Designing a nanobody against the plant kinase BSK

A protein surface that mixes greasy and charged side chains poses a double problem. A binder gains by shielding the greasy ones from water, but pays for any charge it buries without a partner. Here that surface belongs to the serine/threonine-protein kinase BSK from rosids, and the sequence shown may be just one of its domains.

Target: MTLQFQTNQNQVASHVLMGLPKNTMILPTLLSPLGKACSRMDLEAVHEILLKTGYRDDEGKENELSFQEWTQPVQEMLNIKKLGDVAFRDKDFKNAIECYSELVVMMTTVPSATVFARRSFSYLKTEQVELALRDAMQAQVCIPEWPTAFYMQALALSKLGMETDANDMLNDGAAFDAKRQQQQSSWRC

The binder is a 121-residue nanobody with three variable loops, CDR1, CDR2 and CDR3.

Starting design: QVQLVETGGGLVQPGGSLRLSCTASGFTIRNYFWNWVRQAPGKGLEWLSSISGYIGFALYADSVKGRFTISRDNAKNTLYLQMNSLQPDDTAVYFCAKSEFFEPPLGADYWGQGTQVTVSS

Predicted starting complex, target first:
């Protein structure tokens, strides 16, 4: 399978964003902690943030078990996710990939955006950058305005040498971060 | 509610080119993965290409790599398949499909009605 990009020619989009101050150095100051870590390729900081990021915002549900019957297939999926999450916490990225990949195969529904974000990071740590990009794209489809998905795409694109596209993703992530923070101040209960 | 409409099919000579279009309504193509799939007479479905609506990242089947190019125009909510160096065994009905997974069409949930491509002298 050969990866081919339809280049996002956001050189024009960079000029369209000139409603922001001309200085591109403003982008780092608008980024969330995750966006900053991704922009500087600080994988340790990205890992620590990803351990916390799925806590409140993944999947839109606080307790997956409260809305579903305890059946053996559901229990098996939850157990495999727990094993993957433990491996991810412990930096056993090869095993994390195996667990998350088994989970994705088992699901009759779309897995959580957090699973894809963590498998994406695990692919980066095991030098499978194209697969990391694919999972970061998948996380975005799960939650279309989730800033984490954009920052993870930027990280993978940067490792592929696609810096213009990576910067565009950082800018989009920052925009959604700003929108999300505004919405969180009005809360979503 | 969701509609996908393929156009641009027709008769073409071997070695020729065609550009297929798929216009979506009811969905913003930017938010999903999109696929081109074909069905030759008497055969099953064959996945050809996928594209991410947002960043335009594309994958291709080996059978069409180098000859076909998938693209999208988010402003027009339209997908394209540029087909070059067409051969008689490219004769098929071509479908566009929406999916929520970037895997070949196991996750495709909406399909167009298809457009016929015939490659013959």
């Amino acid at each position: 399978m050969t990866l081919q990009f339809q280049t996002n020619q956001n050189q024009v989009a960079s000029h369209v964003l000139m409603g922001l101050p001309k200085n591109t150095m403003i982008l780092p100051t608008l980024l969330s902690p995750l966006g900053k870590a991704c922009s500087r390729m600080d994988l340790e900081a990205v890992h620590e943030i990803l351990l916390k990021t799925g806590y409140r915002d993944d999947e839109g549900k606080e307790n997956e078990l409260s809305f579903q019957e305890w059946t053996q297939p559901v229990q098996e999926m939850l157990n495999i996710k727990k094993l993957g999450d433990v491996a991810f916490r412990d930096k056993d990225f090869k095993n994390a990939i195996e667990c998350y990949s088994e989970l994705v195969v088992m699901m009759t529904t779309v897995p959580s955006a957090t699973v894809f974000a963590r498998r994406s990071f695990s692919y980066l740590k095991t030098e499978q950058v194209e697969l990391a990009l694919r999972d970061a794209m998948q996380a975005q489809v799960c939650i279309p305005e989730w800033p984490t998905a954009f920052y993870m795409q930027a990280l993978a694109l940067s490792k592929l040498g696609m810096e213009t596209d990576a910067n565009d993703m950082l800018n989009d992530g920052a925009a959604f971060d700003a929108k999300r923070q505004q919405q969180q101040s009005s809360w979503r209960c | 509610q969701v509609q996908l409409v393929e156009t641009g099919g027709g008769l073409v000579q071997p070695g020729g080119s065609l550009r297929l279009s798929c216009t979506a309504s009811g969905f913003t193509i930017r938010n999903y993965f999109w696929n081109w799939v074909r069905q030759a007479p008497g055969k099953g479905l064959e996945w050809l290409s996928s594209i991410s609506g947002y960043i335009g990242f594309a994958l291709y089947a080996d059978s069409v790599k180098g000859r076909f190019t998938i693209s999208r125009d988010n402003a027009k909510n339209t997908l394209y398949l540029q087909m070059n160096s067409l051969q008689p065994d490219d004769t098929a009905v071509y479908f566009c499909a929406k999916s929520e997974f970037f895997e070949p069409p196991l996750g495709a949930d909406y399909w167009g009605q298809g457009t016929q491509v015939t490659v013959s002298s």

Residues are numbered sequentially along each chain, not by an antibody scheme. All structures and binding effects here are computed predictions, and none is an experimental finding. Each step changes the reference, meaning the best design so far, and is judged against it.

Step 1. Binder I55, in CDR2, rests against target M137 and M169. Is it true that the I55F variant is predicted to bind more poorly than the reference? Result: Yes, far more poorly, and the change is dropped. The variant has no reliable modelled placement on the target. A rigid aromatic ring may be too bulky for the space that isoleucine occupies beside the methionines.

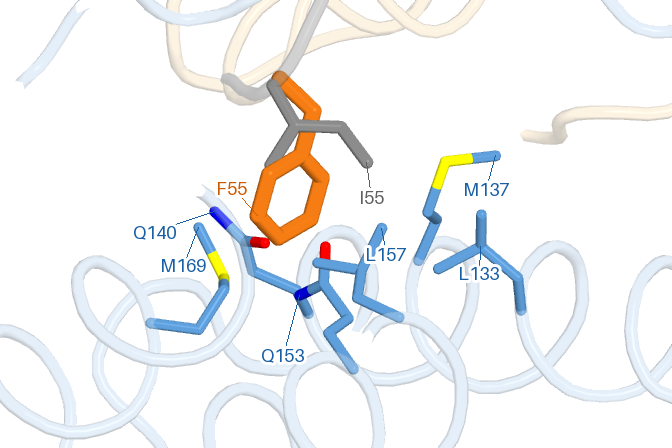
I55F is laid onto the earlier pose, with the old side chain gray, the new one orange and target residues, including M137, L157 and M169, blue. The close-ups each come from a single predicted structure, whose polar contacts are dashed; the discussion ignores those that don't recur across predictions.

Step 2. Binder N31 grazes target V141, binder A58 grazes target T2, L3 and Q4, and binder L59 lies against target M1 and R134. How should a variant with N31M in CDR1 and A58Q and L59W in CDR2 rank in predicted binding? Result: Below the reference, which stays. Its position on the target is uncertain. The larger side chains may crowd the interface, but no single change can be blamed.

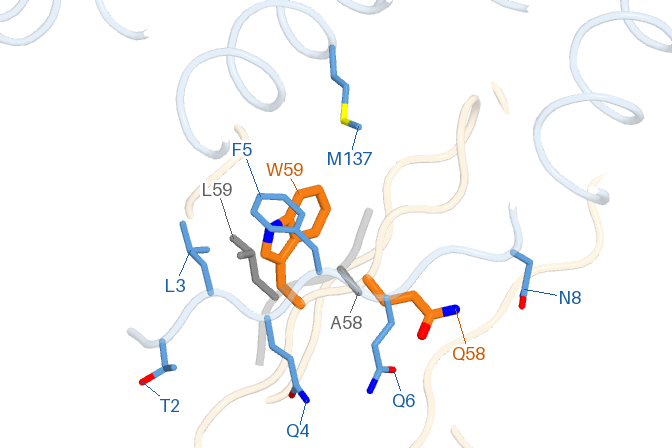
L59W and A58Q are shown with target residues including T2, L3, Q4 and M137.

Step 3. Binder E100, in CDR3, meets target Q138 through a backbone hydrogen bond. True or false: would E100L boost predicted affinity? Result: True, it goes up, and E100L enters the reference. The pose shifts, the backbone bond survives, and the leucine settles against target V110. A plausible reason is that an acid with no salt-bridge partner gives way to a side chain that can cover a nonpolar patch.

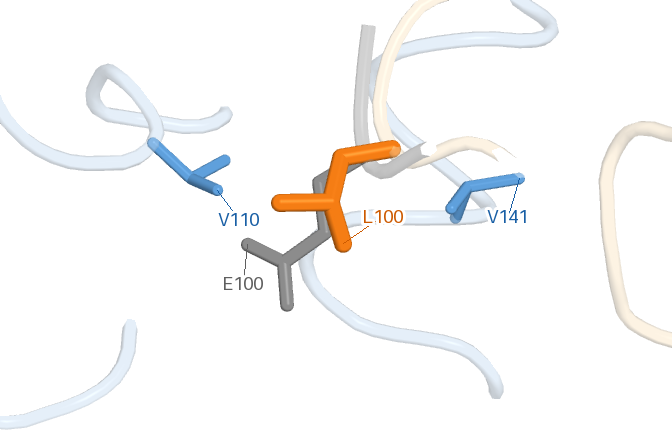
E100L is shown with target V110 and V141.

Step 4. Binder S52, in CDR2, touches target M137, while binder P105 and A108, in CDR3, have no lasting contact with the target. Which direction does predicted binding move with S52D, P105S and A108F? Result: Upward, and all three are carried forward. The nanobody adopts a different pose, in which its D52 still touches target M137 and its S105 and F108 still lack steady partners. These contacts do not explain the gain, and the credit belongs to the group.

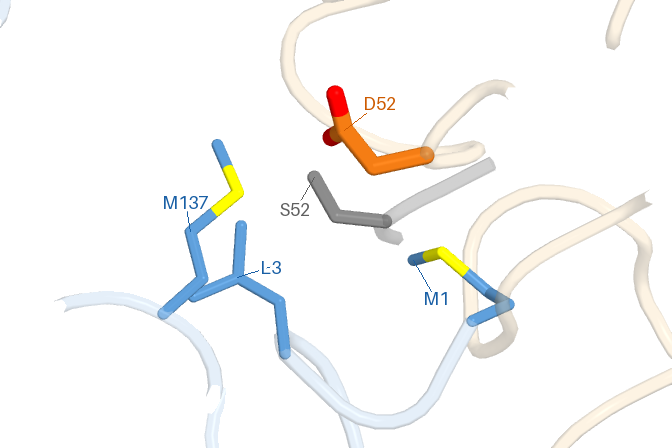
S52D is shown with target M1, L3 and M137.

Step 5. In the new reference, binder F33 of CDR1 lies against target M137 and V141. In CDR2, binder Y54 leans on target M169, and binder G53 has no steady partner. Are F33Y, G53Y and Y54V together expected to enhance or reduce affinity? Result: They are expected to reduce it greatly, and are discarded. No dependable pose emerges. An added hydroxyl near nonpolar residues, the loss of glycine's flexibility or a smaller side chain at position 54 could each contribute.

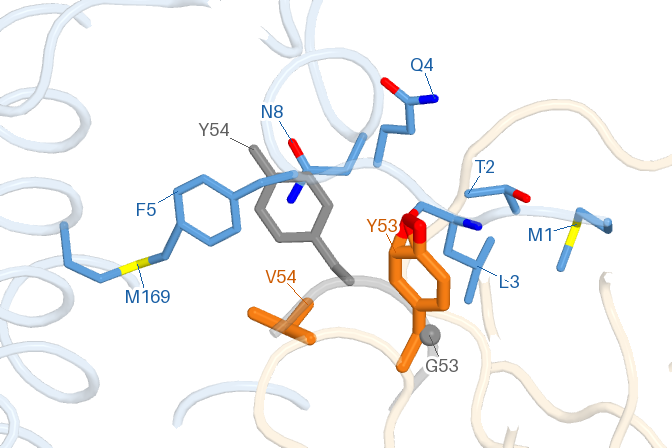
Y54V and G53Y are shown with target residues including L3, F5 and M169.

Step 6. Binder G53 makes no sustained target contact, although its CDR2 neighbours do. Does G53R alone leave predicted binding better or worse than the reference? Result: Much worse, so glycine stays. The variant cannot be placed with confidence. Glycine permits backbone shapes and tight spaces that other residues tolerate poorly, so it may matter here by shaping the loop.

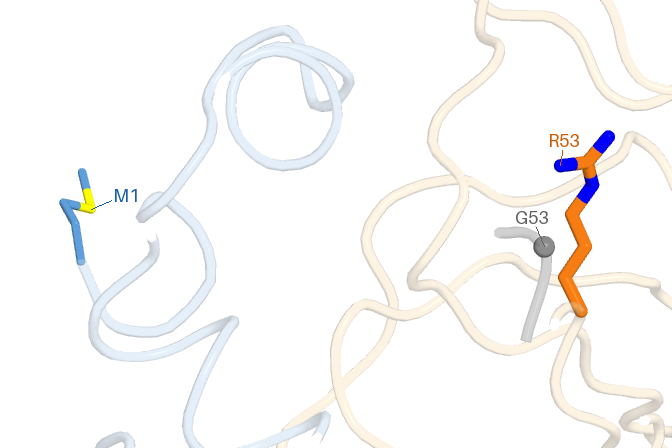
G53R is shown with target M1.

Step 7. Binder F57, in CDR2, contacts target E130, L133 and L160. Binder F102, in CDR3, lies against target R134, M137 and Q138, with a backbone hydrogen bond to the last, and binder G53 has no steady partner. A colleague expects G53Y, F57Y and F102Y together to weaken binding; do the predictions agree? Result: Yes, by a wide margin, and the reference holds. In a different pose, binder Y57 touches target L133 and M137. Binder Y102 keeps target R134 and Q138, loses M137 and gains a hydrogen bond to target D135, while binder Y53 finds no lasting contact. Losing the glycine could be enough, given step 6, but this step cannot separate the changes.

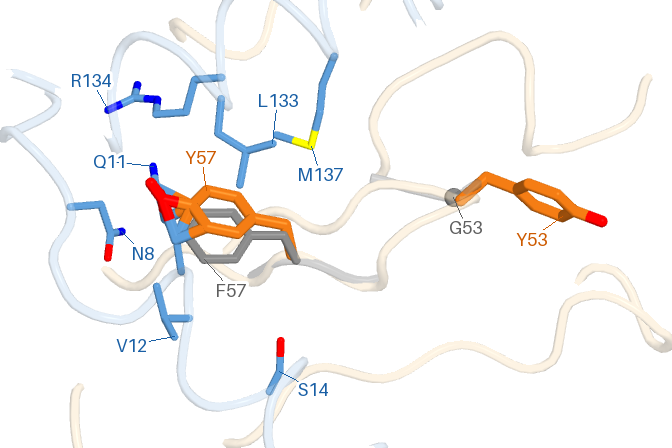
F57Y and G53Y are shown with target residues including S14, L133, R134 and M137, with the old binder laid onto the new pose.

Step 8. Binder D52 touches target M137, binder L100 now only brushes target T2 and V141, and binder F108 has no stable contact. Where should a variant with D52N, L100E and F108P rank in predicted binding? Result: Far below the reference, so none is kept. Its pose is unresolved. Restoring the acid removed in step 3 may be costly, and proline may distort CDR3, though neither effect is isolated here.

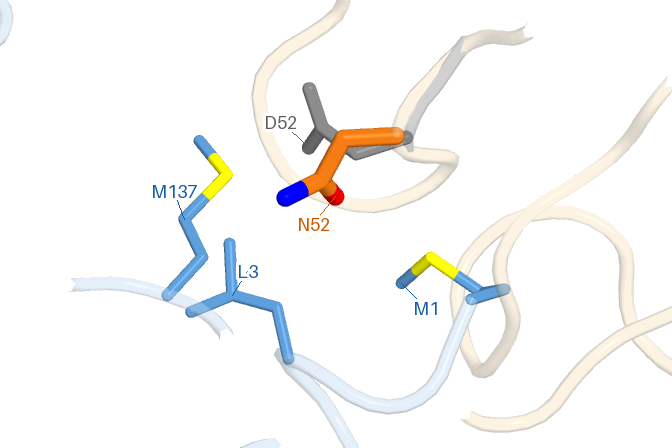
D52N is laid onto the earlier pose beside target M1, L3 and M137.

Step 9. Binder L100 has only its light contact with target T2 and V141. True or false: would L100D raise predicted affinity? Result: False; it goes down, and leucine stays. The pose changes, and the aspartate makes a backbone hydrogen bond to target Q138, as the original glutamate does. Such a bond needs no acidic side chain, so the charge may bring a cost with little return.

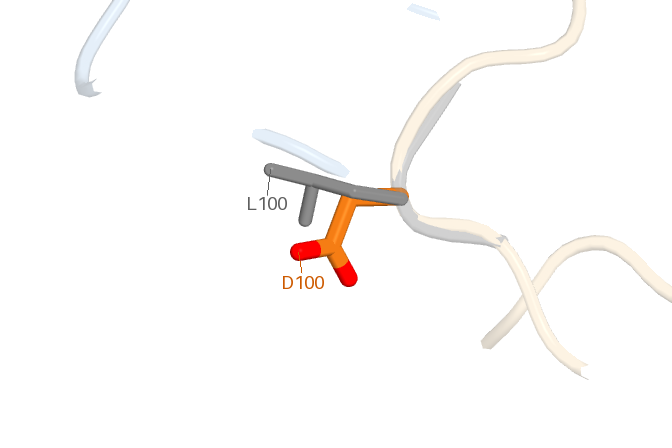
L100D is shown with the old binder laid onto the new pose and no target residue near enough to draw.

Step 10. Binder E103, in CDR3, forms a salt bridge with target R119, lies against target R134 and hydrogen-bonds to target Q138, partly through backbone. It also sits near the like charge of target D135. Which way does predicted binding move with E103Y? Result: Steeply downward, and the change is rejected. In a different pose, the tyrosine retains only the contact with target R134. The salt bridge and hydrogen bonds probably outweigh any repulsion from the nearby acid.

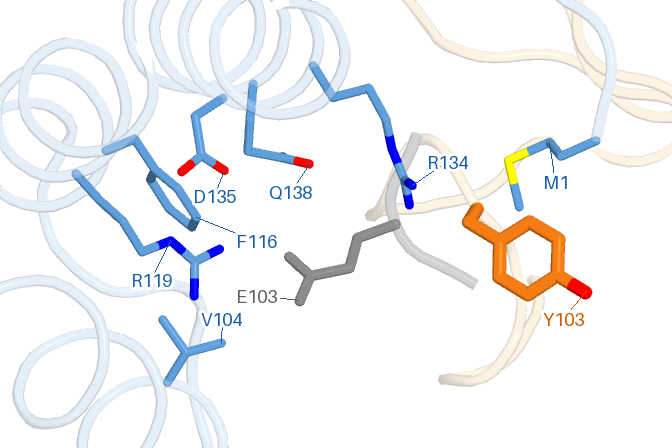
E103Y is shown with target residues including R119, R134, D135 and Q138.

Step 11. Binder L100 still skims target T2 and V141. Is L100E by itself expected to enhance or reduce affinity? Result: It is expected to reduce it sharply, and the reference is unchanged. No trustworthy pose is found. Together with steps 3 and 9, this suggests that negative charge suits the position poorly, although the leucine's light contacts do not explain the size of the loss.

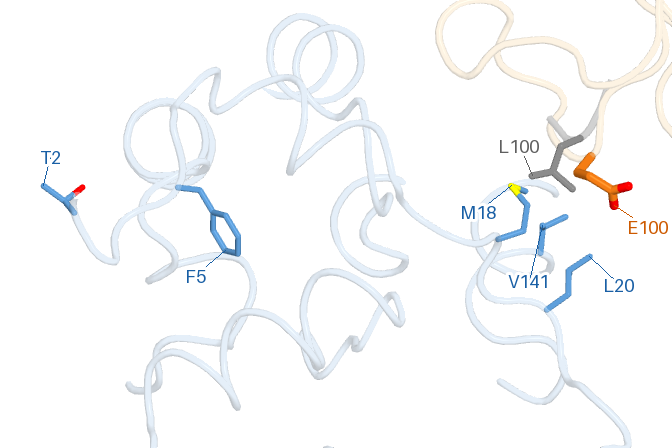
L100E is shown with target residues including T2, F5 and V141.

Step 12. Binder N31, in CDR1, has no persistent target contact in the reference. Does N31Y leave predicted binding better or worse? Result: Far worse, so asparagine remains. The nanobody sits differently, with the tyrosine just reaching target Q140 and V141. The ring may disturb the loop or its approach to the target, but the contacts give no clear cause.

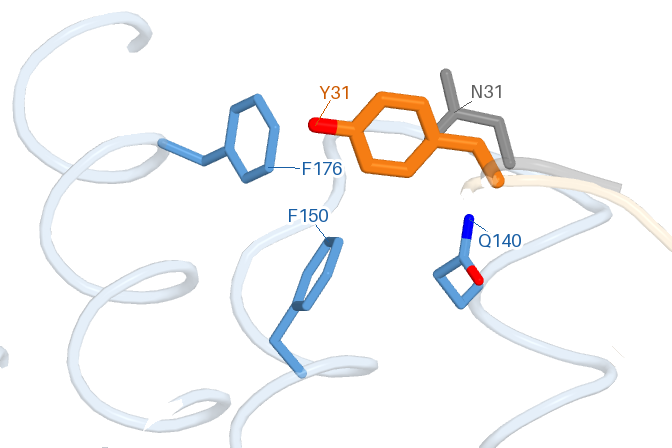
N31Y is shown with target Q140, F150 and F176, with the old binder laid onto the new pose.

Step 13. In CDR2, binder D52 touches target M137, binder Y54 touches target M169, and binder F57 meets target E130, L133 and L160. Is it true that a variant with D52S, Y54K and F57L is predicted to bind more poorly than the reference? Result: Yes, much more poorly, and it is set aside. It has no convincing placement. Trading aromatic rings for a charged lysine and a smaller leucine may erode nonpolar contact, and undoing part of step 4 may also matter.

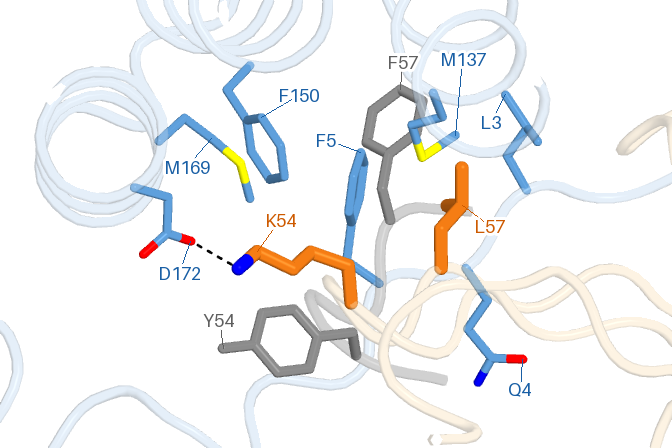
Y54K and F57L are shown with target residues including M137, F150, M169 and D172.

Step 14. Binder F102 lies against target R134, M137 and Q138 and has its backbone hydrogen bond to that glutamine. How should the F102M variant rank in predicted binding? Result: Above the reference, which it replaces. The methionine keeps the contact with target R134 and the backbone bond. As the pose shifts, binder F57 gains target M137 and loses target L160. A slimmer, flexible side chain may let CDR2 settle more comfortably, even though position 102 itself touches less.

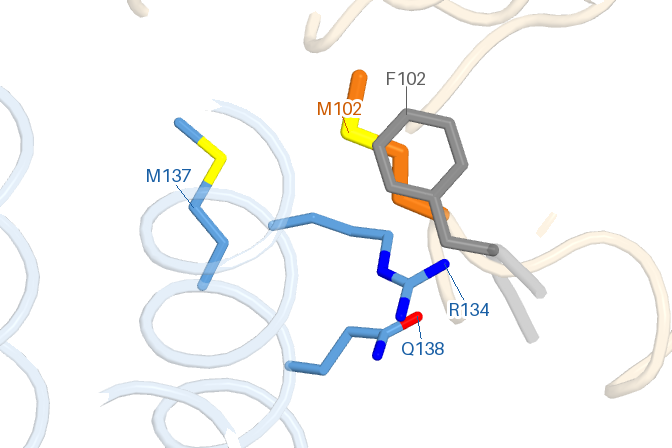
F102M is shown with target R134, M137 and Q138.

Step 15. Binder I55 now nestles among target M137, L157 and M169. True or false: would I55F boost predicted affinity in this setting? Result: False; it falls a long way, and isoleucine is retained. As in step 1, no reliable pose appears. The same outcome in two backgrounds strengthens the inference that this nonpolar spot has little room for a ring.

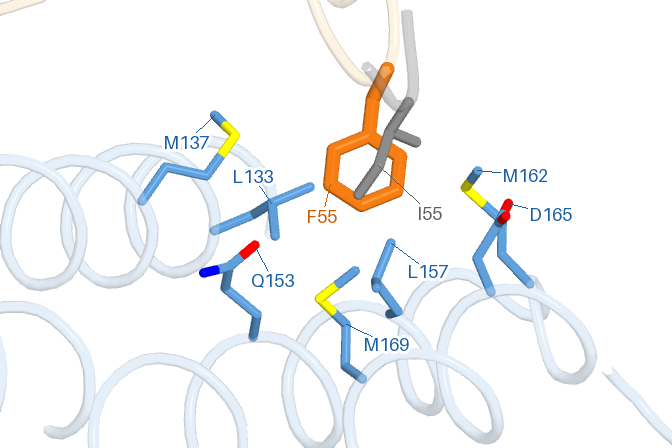
I55F is shown with target residues including M137, L157, M162 and M169.

The best design is the one from step 14, carrying S52D, E100L, F102M, P105S and A108F. It is predicted to bind far better than the start, and its interface is modelled with confidence.

Final design: QVQLVETGGGLVQPGGSLRLSCTASGFTIRNYFWNWVRQAPGKGLEWLSSIDGYIGFALYADSVKGRFTISRDNAKNTLYLQMNSLQPDDTAVYFCAKSLFMEPSLGFDYWGQGTQVTVSS

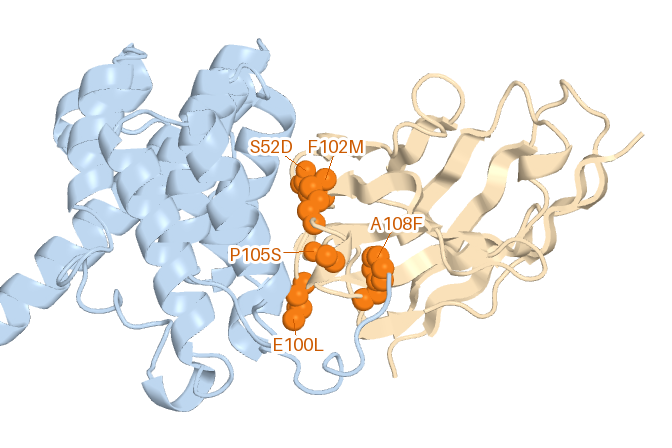
The whole final complex is shown with the target pale blue, the binder pale orange and the side chains that differ from the start as orange spheres.

What does this target want from a binder? The predictions favor a largely nonpolar cover over target L133, M137, L157 and M169, supplied by binder F33, Y54, I55 and F57. Isoleucine is preferred to phenylalanine at position 55, while the evidence for the three aromatic residues comes only from their contacts and from grouped changes.

In CDR3, the predictions favor an acid at binder position 103, paired with target R119 and hydrogen-bonded to target Q138. They also favor flexible methionine at 102, beside target R134, and leucine over an acid at 100. Binder F101, never varied, fits against target P111, F116, Q138, V141 and C142. Binder D52, S105 and F108 are supported only as a set.

On the binder, the predictions argue against replacing G53, putting a ring at 31 or 55, placing negative charge at 100, or giving up the acid at 103. Charge appears to help where it has a partner, and a residue with no steady target contact is not necessarily free to change.